# Reshaping a nanobody surface against a response regulator receiver protein

Target, a response regulator receiver protein from Desulfovibrionaceae (possibly one domain of it): MKIMIVEKDLEFREHLALRLESAGLTVSESGNLQEAEKLARKSNSELDCVVLGLSGFGRSSLEFMENISTAVPELKVVLINRHNKIPLSIEAMNLGACAEISVPVDIAALAKTLHRCCSGCADKEH

Starting nanobody: QVQLQESGGGLVQAGGSLRLSCAASGSTSSIRAVGWYRQAPGKEREQVAGINRNGYTYYADSVKGRFTISRDNDTVYLQMNSLKPEDTAVYYCAAMLQLPPGRGGSYPYWGQGTQVTVSS

Receiver domains are signalling modules, typically switched by phosphorylation. Every structure and binding effect described here is a plausible estimate from computation, not a laboratory measurement. Residues are numbered sequentially along each chain as shown, so nanobody numbers may differ from standard antibody schemes.

## The site

The modelled site combines helical target residues (E37, R41, E66, N67, S69, T70, A71, M93, N94, L95) with P73 and G96 in loops. It offers acidic E37 and E66, basic R41, and a small, mixed surface around T70.

In the starting nanobody, CDR1 places A33 against the target's T70. In CDR2, N52 hydrogen-bonds to N67, N54 to E66, and Y56 to E37 and R41, while Y58 rests on A71. From CDR3, M96 covers S69, T70 and P73, and the backbone of G105 hydrogen-bonds to that of G96. Framework Q47 hydrogen-bonds to the backbone of T70, while K64 sits near R41, a pairing of like charges.

## A33G + Y56I

The nanobody's A33 rests on the target's T70. Y56 hydrogen-bonds to E37 and R41 and lies against E37, N67 and T70. This variant trims the first side chain to hydrogen and makes the second aliphatic.

The pair is computed to be strongly unfavorable, so the parent sequence stays as it is. The model finds no placement it trusts, so new contacts cannot be read. Isoleucine cannot replace tyrosine's hydrogen bonds, a likely contributor, but the two changes are not separated.

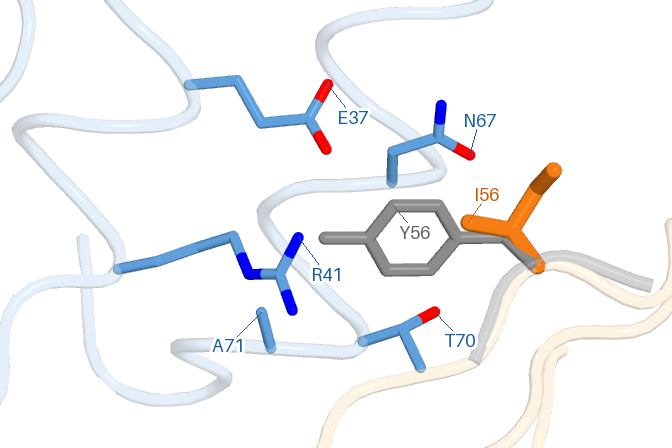
Close-up of Y56I laid onto the earlier pose, with the old side chain gray, the new one orange and the target's E37, R41, N67, T70 and A71 blue. Each close-up shows one of several predicted models, with close polar atoms joined by dashes; only those that persist from model to model count as bonds in the text.

## Y56V

Here Y56 changes alone, from the same parent sequence and the same contacts with the target's E37, R41, N67 and T70.

Valine is predicted to impair binding, and the parent sequence is kept. Again the binding pose is uncertain. Valine has neither an aromatic ring nor a polar group, which probably leaves the charged and polar surroundings poorly matched.

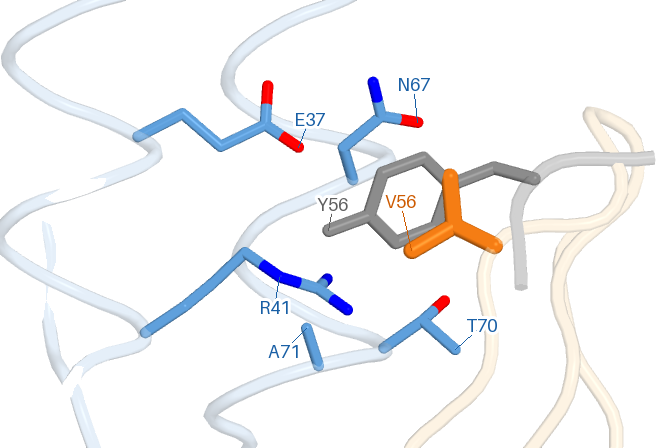
Close-up of Y56V, with the target's E37, R41, N67, T70 and A71.

## Y58H + Y59A

These neighbors sit in CDR2. Y58 rests on the target's A71, and Y59 only grazes R41.

The modelled interface improves, and both changes are carried forward. H58 now reaches R41, T70 and A71, while A59 still just brushes R41. The whole pose shifts: L99 settles against E66 and L95, and P100 against P73, although Y56 loses its hydrogen bond to R41. Two less bulky side chains may allow this closer fit, but how much each contributes is unknown.

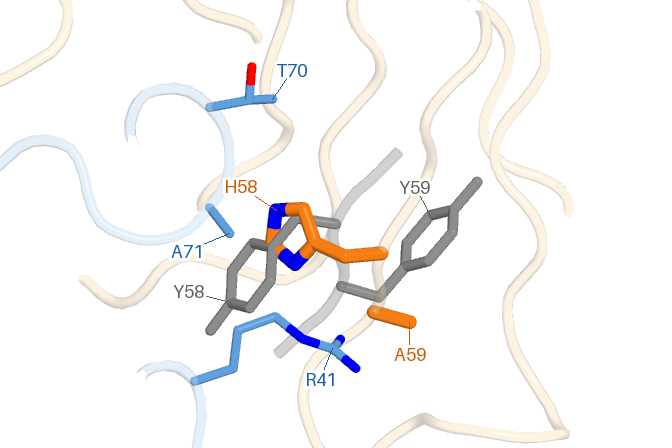
Close-up of Y58H and Y59A, with the target's R41, T70 and A71.

## R32N + H58Y

In the parent sequence, CDR1 residue R32 forms a salt bridge with the target's E66, and H58 lies against R41, T70 and A71. This variant removes the arginine's charge and restores tyrosine at 58.

Together the changes are predicted to be severely damaging, and neither is kept. No reliable pose emerges. Neutral asparagine cannot form a salt bridge with E66, a plausible cause, though the tyrosine may share the blame.

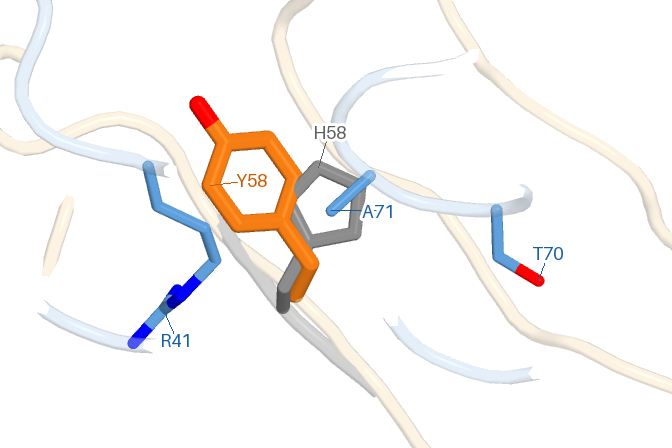
Close-up of H58Y laid onto the earlier pose, with the target's R41, T70 and A71.

## H58V + A59D

The same two CDR2 positions change again. H58 touches the target's R41, T70 and A71; A59 lies at the edge of R41.

This variant is predicted to weaken binding, so H58 and A59 remain. V58 keeps T70 and A71 but loses R41, and D59 makes no lasting contact despite carrying a charge opposite to R41's. Elsewhere, N52 loses its hydrogen bond to T70, L99 leaves E66, and P100 leaves P73. Valine's shorter, nonpolar side chain may explain the lost reach to R41, but the wider losses cannot be assigned to either change.

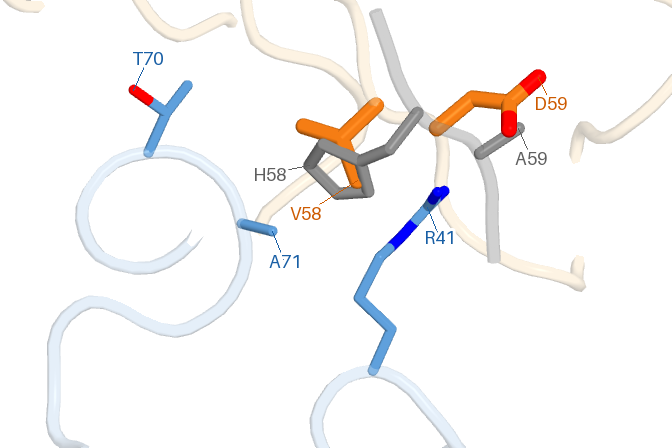
Close-up of H58V and A59D, with the target's R41, T70 and A71.

## L99Y + Y107K

Both positions are in CDR3. L99 lies against the target's E66 and L95. The side chain of Y107 hydrogen-bonds to the backbone of T70 and covers P73.

The modelled interface deteriorates sharply, and the parent sequence is retained. The new side chains have no dependable placement. Lysine lacks the aromatic surface that tyrosine offers P73, which may matter, but the change at 99 is an equally open explanation.

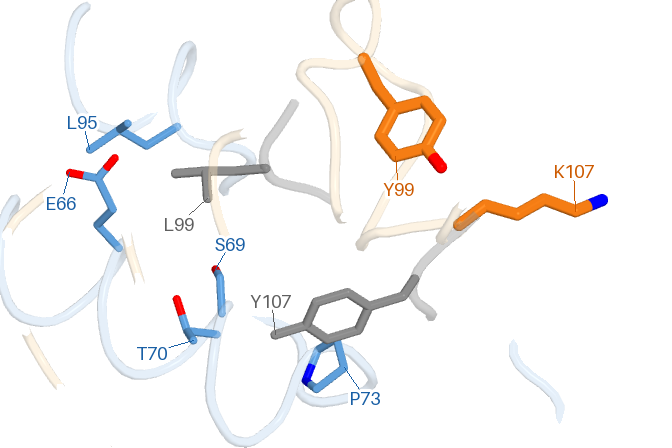
Close-up of L99Y and Y107K laid onto the earlier pose, with the target's E66, S69, T70, P73 and L95.

## G105P

In the current pose, the backbone of CDR3 residue G105 hydrogen-bonds to the backbone of the target's P73. Proline replaces it in this single-change variant.

The change is computed to be favorable and joins the parent sequence. P105 gives up that hydrogen bond but lies against S69 and G96. With a shift in pose, R32 adds hydrogen bonds to S69 and the backbone of L95, and also contacts L95. K64 is no longer close to R41, while L99 loses E66 and L95. Proline's greater rigidity may favor a loop shape that suits this arrangement.

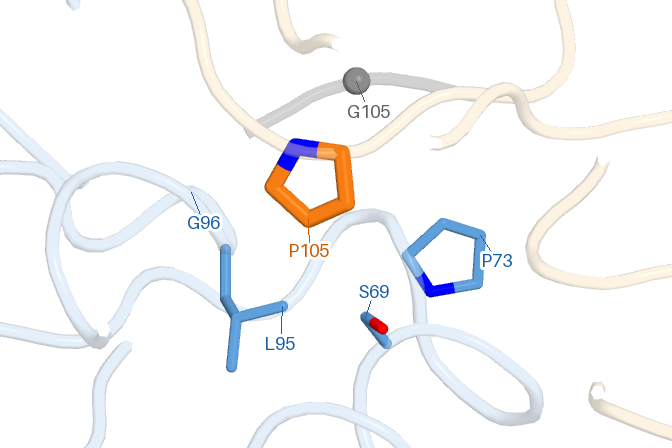
Close-up of G105P with the old binder laid onto the new pose, with the target's S69, P73, L95 and G96.

## R53L + Y56H

R53 in CDR2 forms a salt bridge with the target's E66. Y56 now hydrogen-bonds to E37 and lies against E37, N67 and T70.

This pair is predicted to be highly damaging, and both original residues stay. The model gives no trustworthy pose. Leucine cannot supply the positive charge that pairs with E66, a reasonable partial explanation; the histidine's own effect remains unknown.

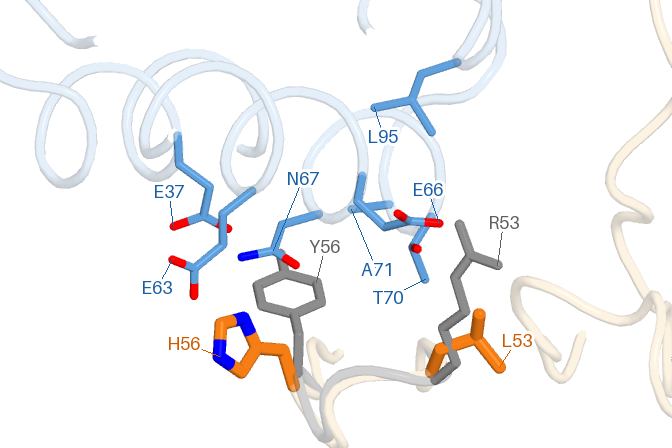
Close-up of R53L and Y56H laid onto the earlier pose, with the target's E37, E63, E66, N67, T70, A71 and L95.

## Q98T + P108A

Both changes fall in CDR3, at the margin of the interface. Q98 only skims the target's N94, and P108 has no steady contact.

The variant is predicted to improve binding, and T98 and A108 are carried forward. Yet neither new residue makes a lasting contact with the target. The contacts do not explain the gain, nor do they show which change matters.

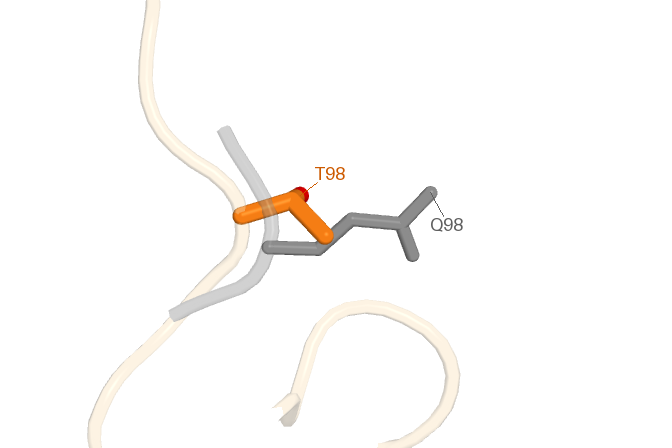
Close-up of Q98T, with no target residue close enough to be drawn.

## Y56Q

Y56 still hydrogen-bonds to the target's E37 and lies against E37, N67 and T70. Glutamine is polar but has no ring.

Alone, this change is predicted to weaken binding severely, and Y56 stays. The pose is not resolved with confidence. Because glutamine could still hydrogen-bond, the result suggests that polarity without an aromatic surface is not enough here.

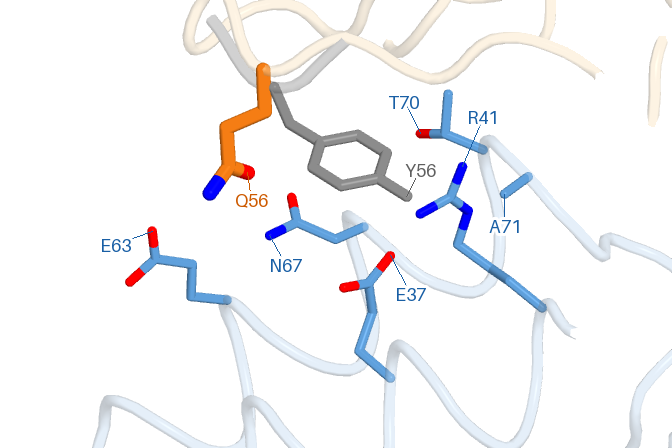
Close-up of Y56Q laid onto the earlier pose, with the target's E37, R41, E63, N67, T70 and A71.

## I51L + N54D

These CDR2 residues have light contacts: I51 with the target's T70 and N54 with E66.

The combination is computed to be very unfavorable, leaving the parent sequence untouched. No settled pose is available. Aspartate would bring a negative charge near the already negative E66, so repulsion is a likely factor, though I51L cannot be excluded.

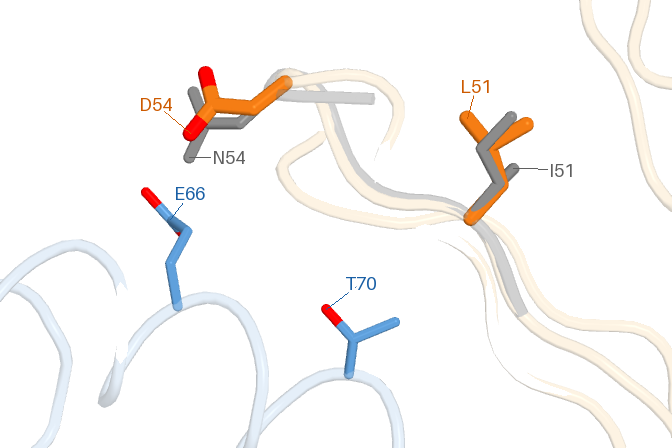
Close-up of I51L and N54D laid onto the earlier pose, with the target's E66 and T70.

## Y56P + Y107Q

Two tyrosines change together. Y56 contacts the target's E37, N67 and T70, including a hydrogen bond to E37; the side chain of Y107 hydrogen-bonds to the backbone of T70 and covers P73.

Binding is predicted to be greatly impaired, and both tyrosines are kept. The model cannot place the variant confidently. Two aromatic side chains disappear at once, probably costing contact surface, but their separate contributions cannot be told.

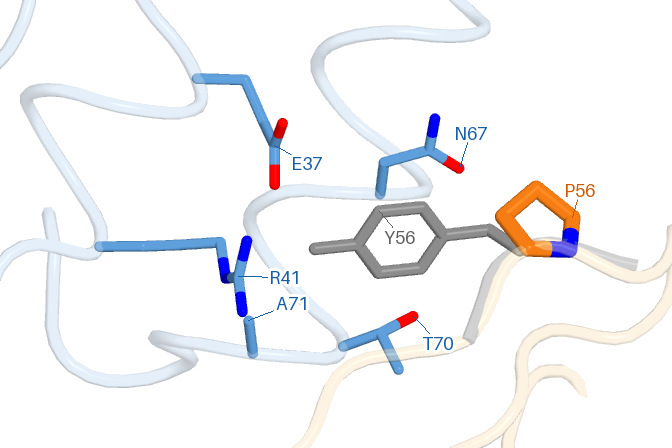
Close-up of Y56P laid onto the earlier pose, with the target's E37, R41, N67, T70 and A71.

## A33M + N52L

A33 rests on the target's T70. N52 hydrogen-bonds to N67 and T70 and also lies against T70. Both replacements are larger and hydrophobic.

The modelled interface deteriorates badly, so A33 and N52 remain. Its new geometry is unclear. Leucine's side chain cannot hydrogen-bond to N67 or T70, which may contribute, as may the added bulk of methionine.

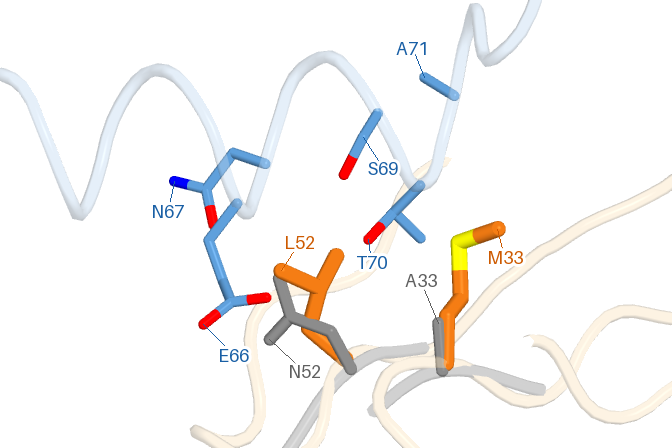
Close-up of A33M and N52L laid onto the earlier pose, with the target's E66, N67, S69, T70 and A71.

## G102L

CDR3 residue G102 makes only slight contact with the target's M93. Leucine adds a sizeable side chain.

This single change is predicted to be strongly damaging, and the glycine stays. L102 makes only marginal contact with A97 and C98, and R32 loses its hydrogen bond to S69. The added bulk may disturb the loop without earning useful contact in return.

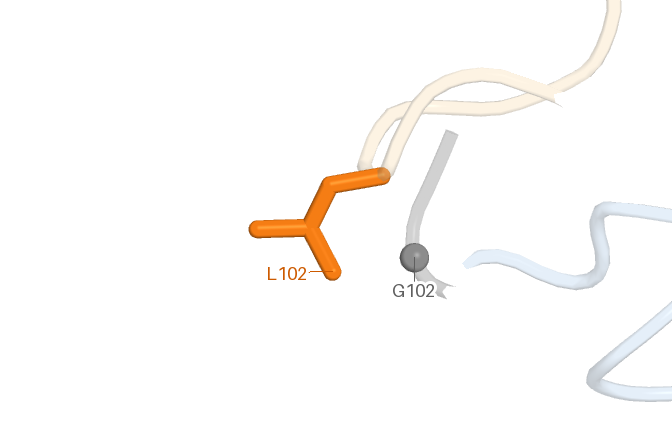
Close-up of G102L, with no target residue close enough to be drawn.

## A59L + Y107V

A59 skims the target's R41. The side chain of Y107 hydrogen-bonds to the backbone of T70 and covers P73.

Despite some added contacts, the variant is computed to be markedly unfavorable, and the parent sequence is retained. L59 still merely grazes R41, while V107 has no steady target contact. Gains appear elsewhere: N54 hydrogen-bonds to E66, H58 to R41, and P101 touches M93. Valine cannot replace tyrosine's side-chain hydrogen bond, a likely loss that those gains do not offset, although A59L may also contribute.

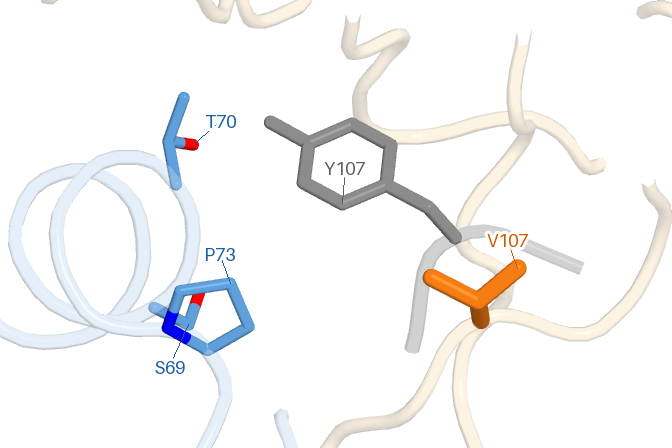
Close-up of Y107V, with the target's S69, T70 and P73.

## Y56R

Y56 meets the target's E37, N67 and T70, with R41 nearby. Arginine is long and positively charged, so it might attract E37 but repel R41.

The change is predicted to impair binding severely, and tyrosine is kept. No confident pose shows where the arginine goes. A charge opposite to E37's evidently does not compensate in the model, perhaps because the aromatic ring is gone.

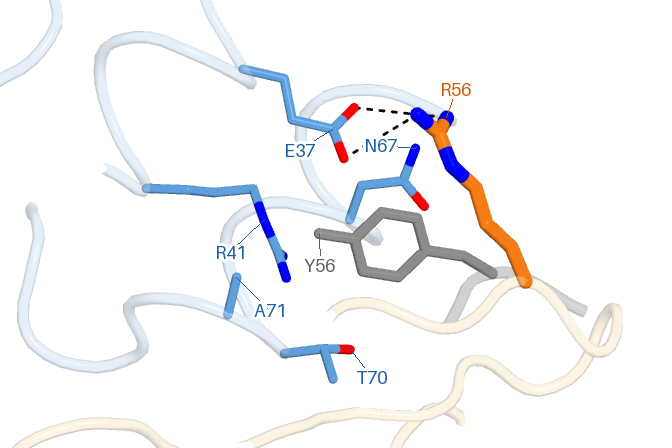
Close-up of Y56R, with the target's E37, R41, N67, T70 and A71.

## R32W

R32 forms a salt bridge with the target's E66, hydrogen-bonds to S69 and the backbone of L95, and lies against L95. Tryptophan offers a large aromatic surface but no positive charge.

On its own, this change is predicted to be severely damaging, so R32 stays. The pose becomes unreliable. Losing the charge that pairs with E66 is the simplest likely reason.

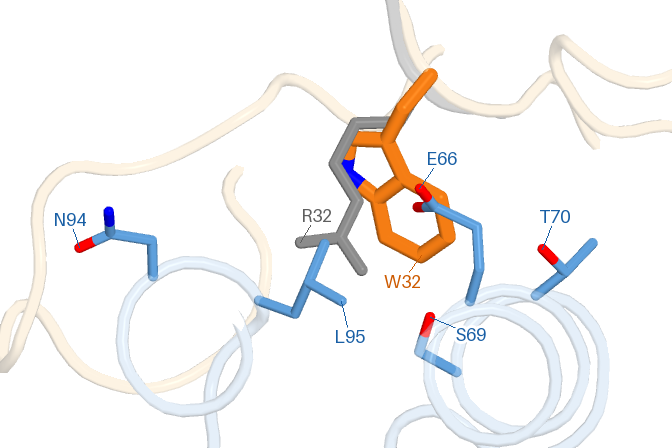
Close-up of R32W laid onto the earlier pose, with the target's E66, S69, T70, N94 and L95.

## The resulting design

The best design carries Y58H, Y59A, Q98T, G105P and P108A. Its predicted binding is much stronger than the starting nanobody's, and its modelled interface is confident.

Final nanobody: QVQLQESGGGLVQAGGSLRLSCAASGSTSSIRAVGWYRQAPGKEREQVAGINRNGYTHAADSVKGRFTISRDNDTVYLQMNSLKPEDTAVYYCAAMLTLPPGRGPSYAYWGQGTQVTVSS

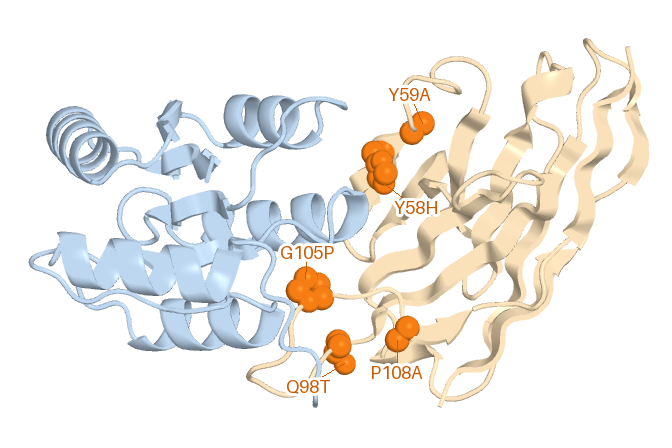
The whole final complex, with the target pale blue, the binder pale orange and the side chains that differ from the start shown as orange spheres.

## What this target wants from a binder

The predictions favor a polar and aromatic surface centered on the target's T70, with positive charge facing E66. Y56 is the clearest requirement: valine, glutamine and arginine each fail alone, and isoleucine, histidine and proline fail in combinations. An aromatic ring able to hydrogen-bond fits that pattern best.

Keep arginine at 32, where tryptophan alone is damaging. R53 also pairs with E66, but its importance is less certain because it changed only alongside Y56. Avoid adding negative charge at 54, with the caution that N54D was tested with I51L.

Around T70, the model supports small A33, hydrogen-bonding N52 and aromatic Y107, though none was tested alone. Q47 and M96 also contact this area but were never varied. Histidine at 58 with alanine at 59 is the best pairing seen, not proof that either is best individually.

In CDR3, proline suits position 105, while leucine at 102 should be avoided. The benefit of T98 with A108 remains unexplained. More broadly, extra contacts do not guarantee a better prediction: what matters is whether the whole arrangement holds together.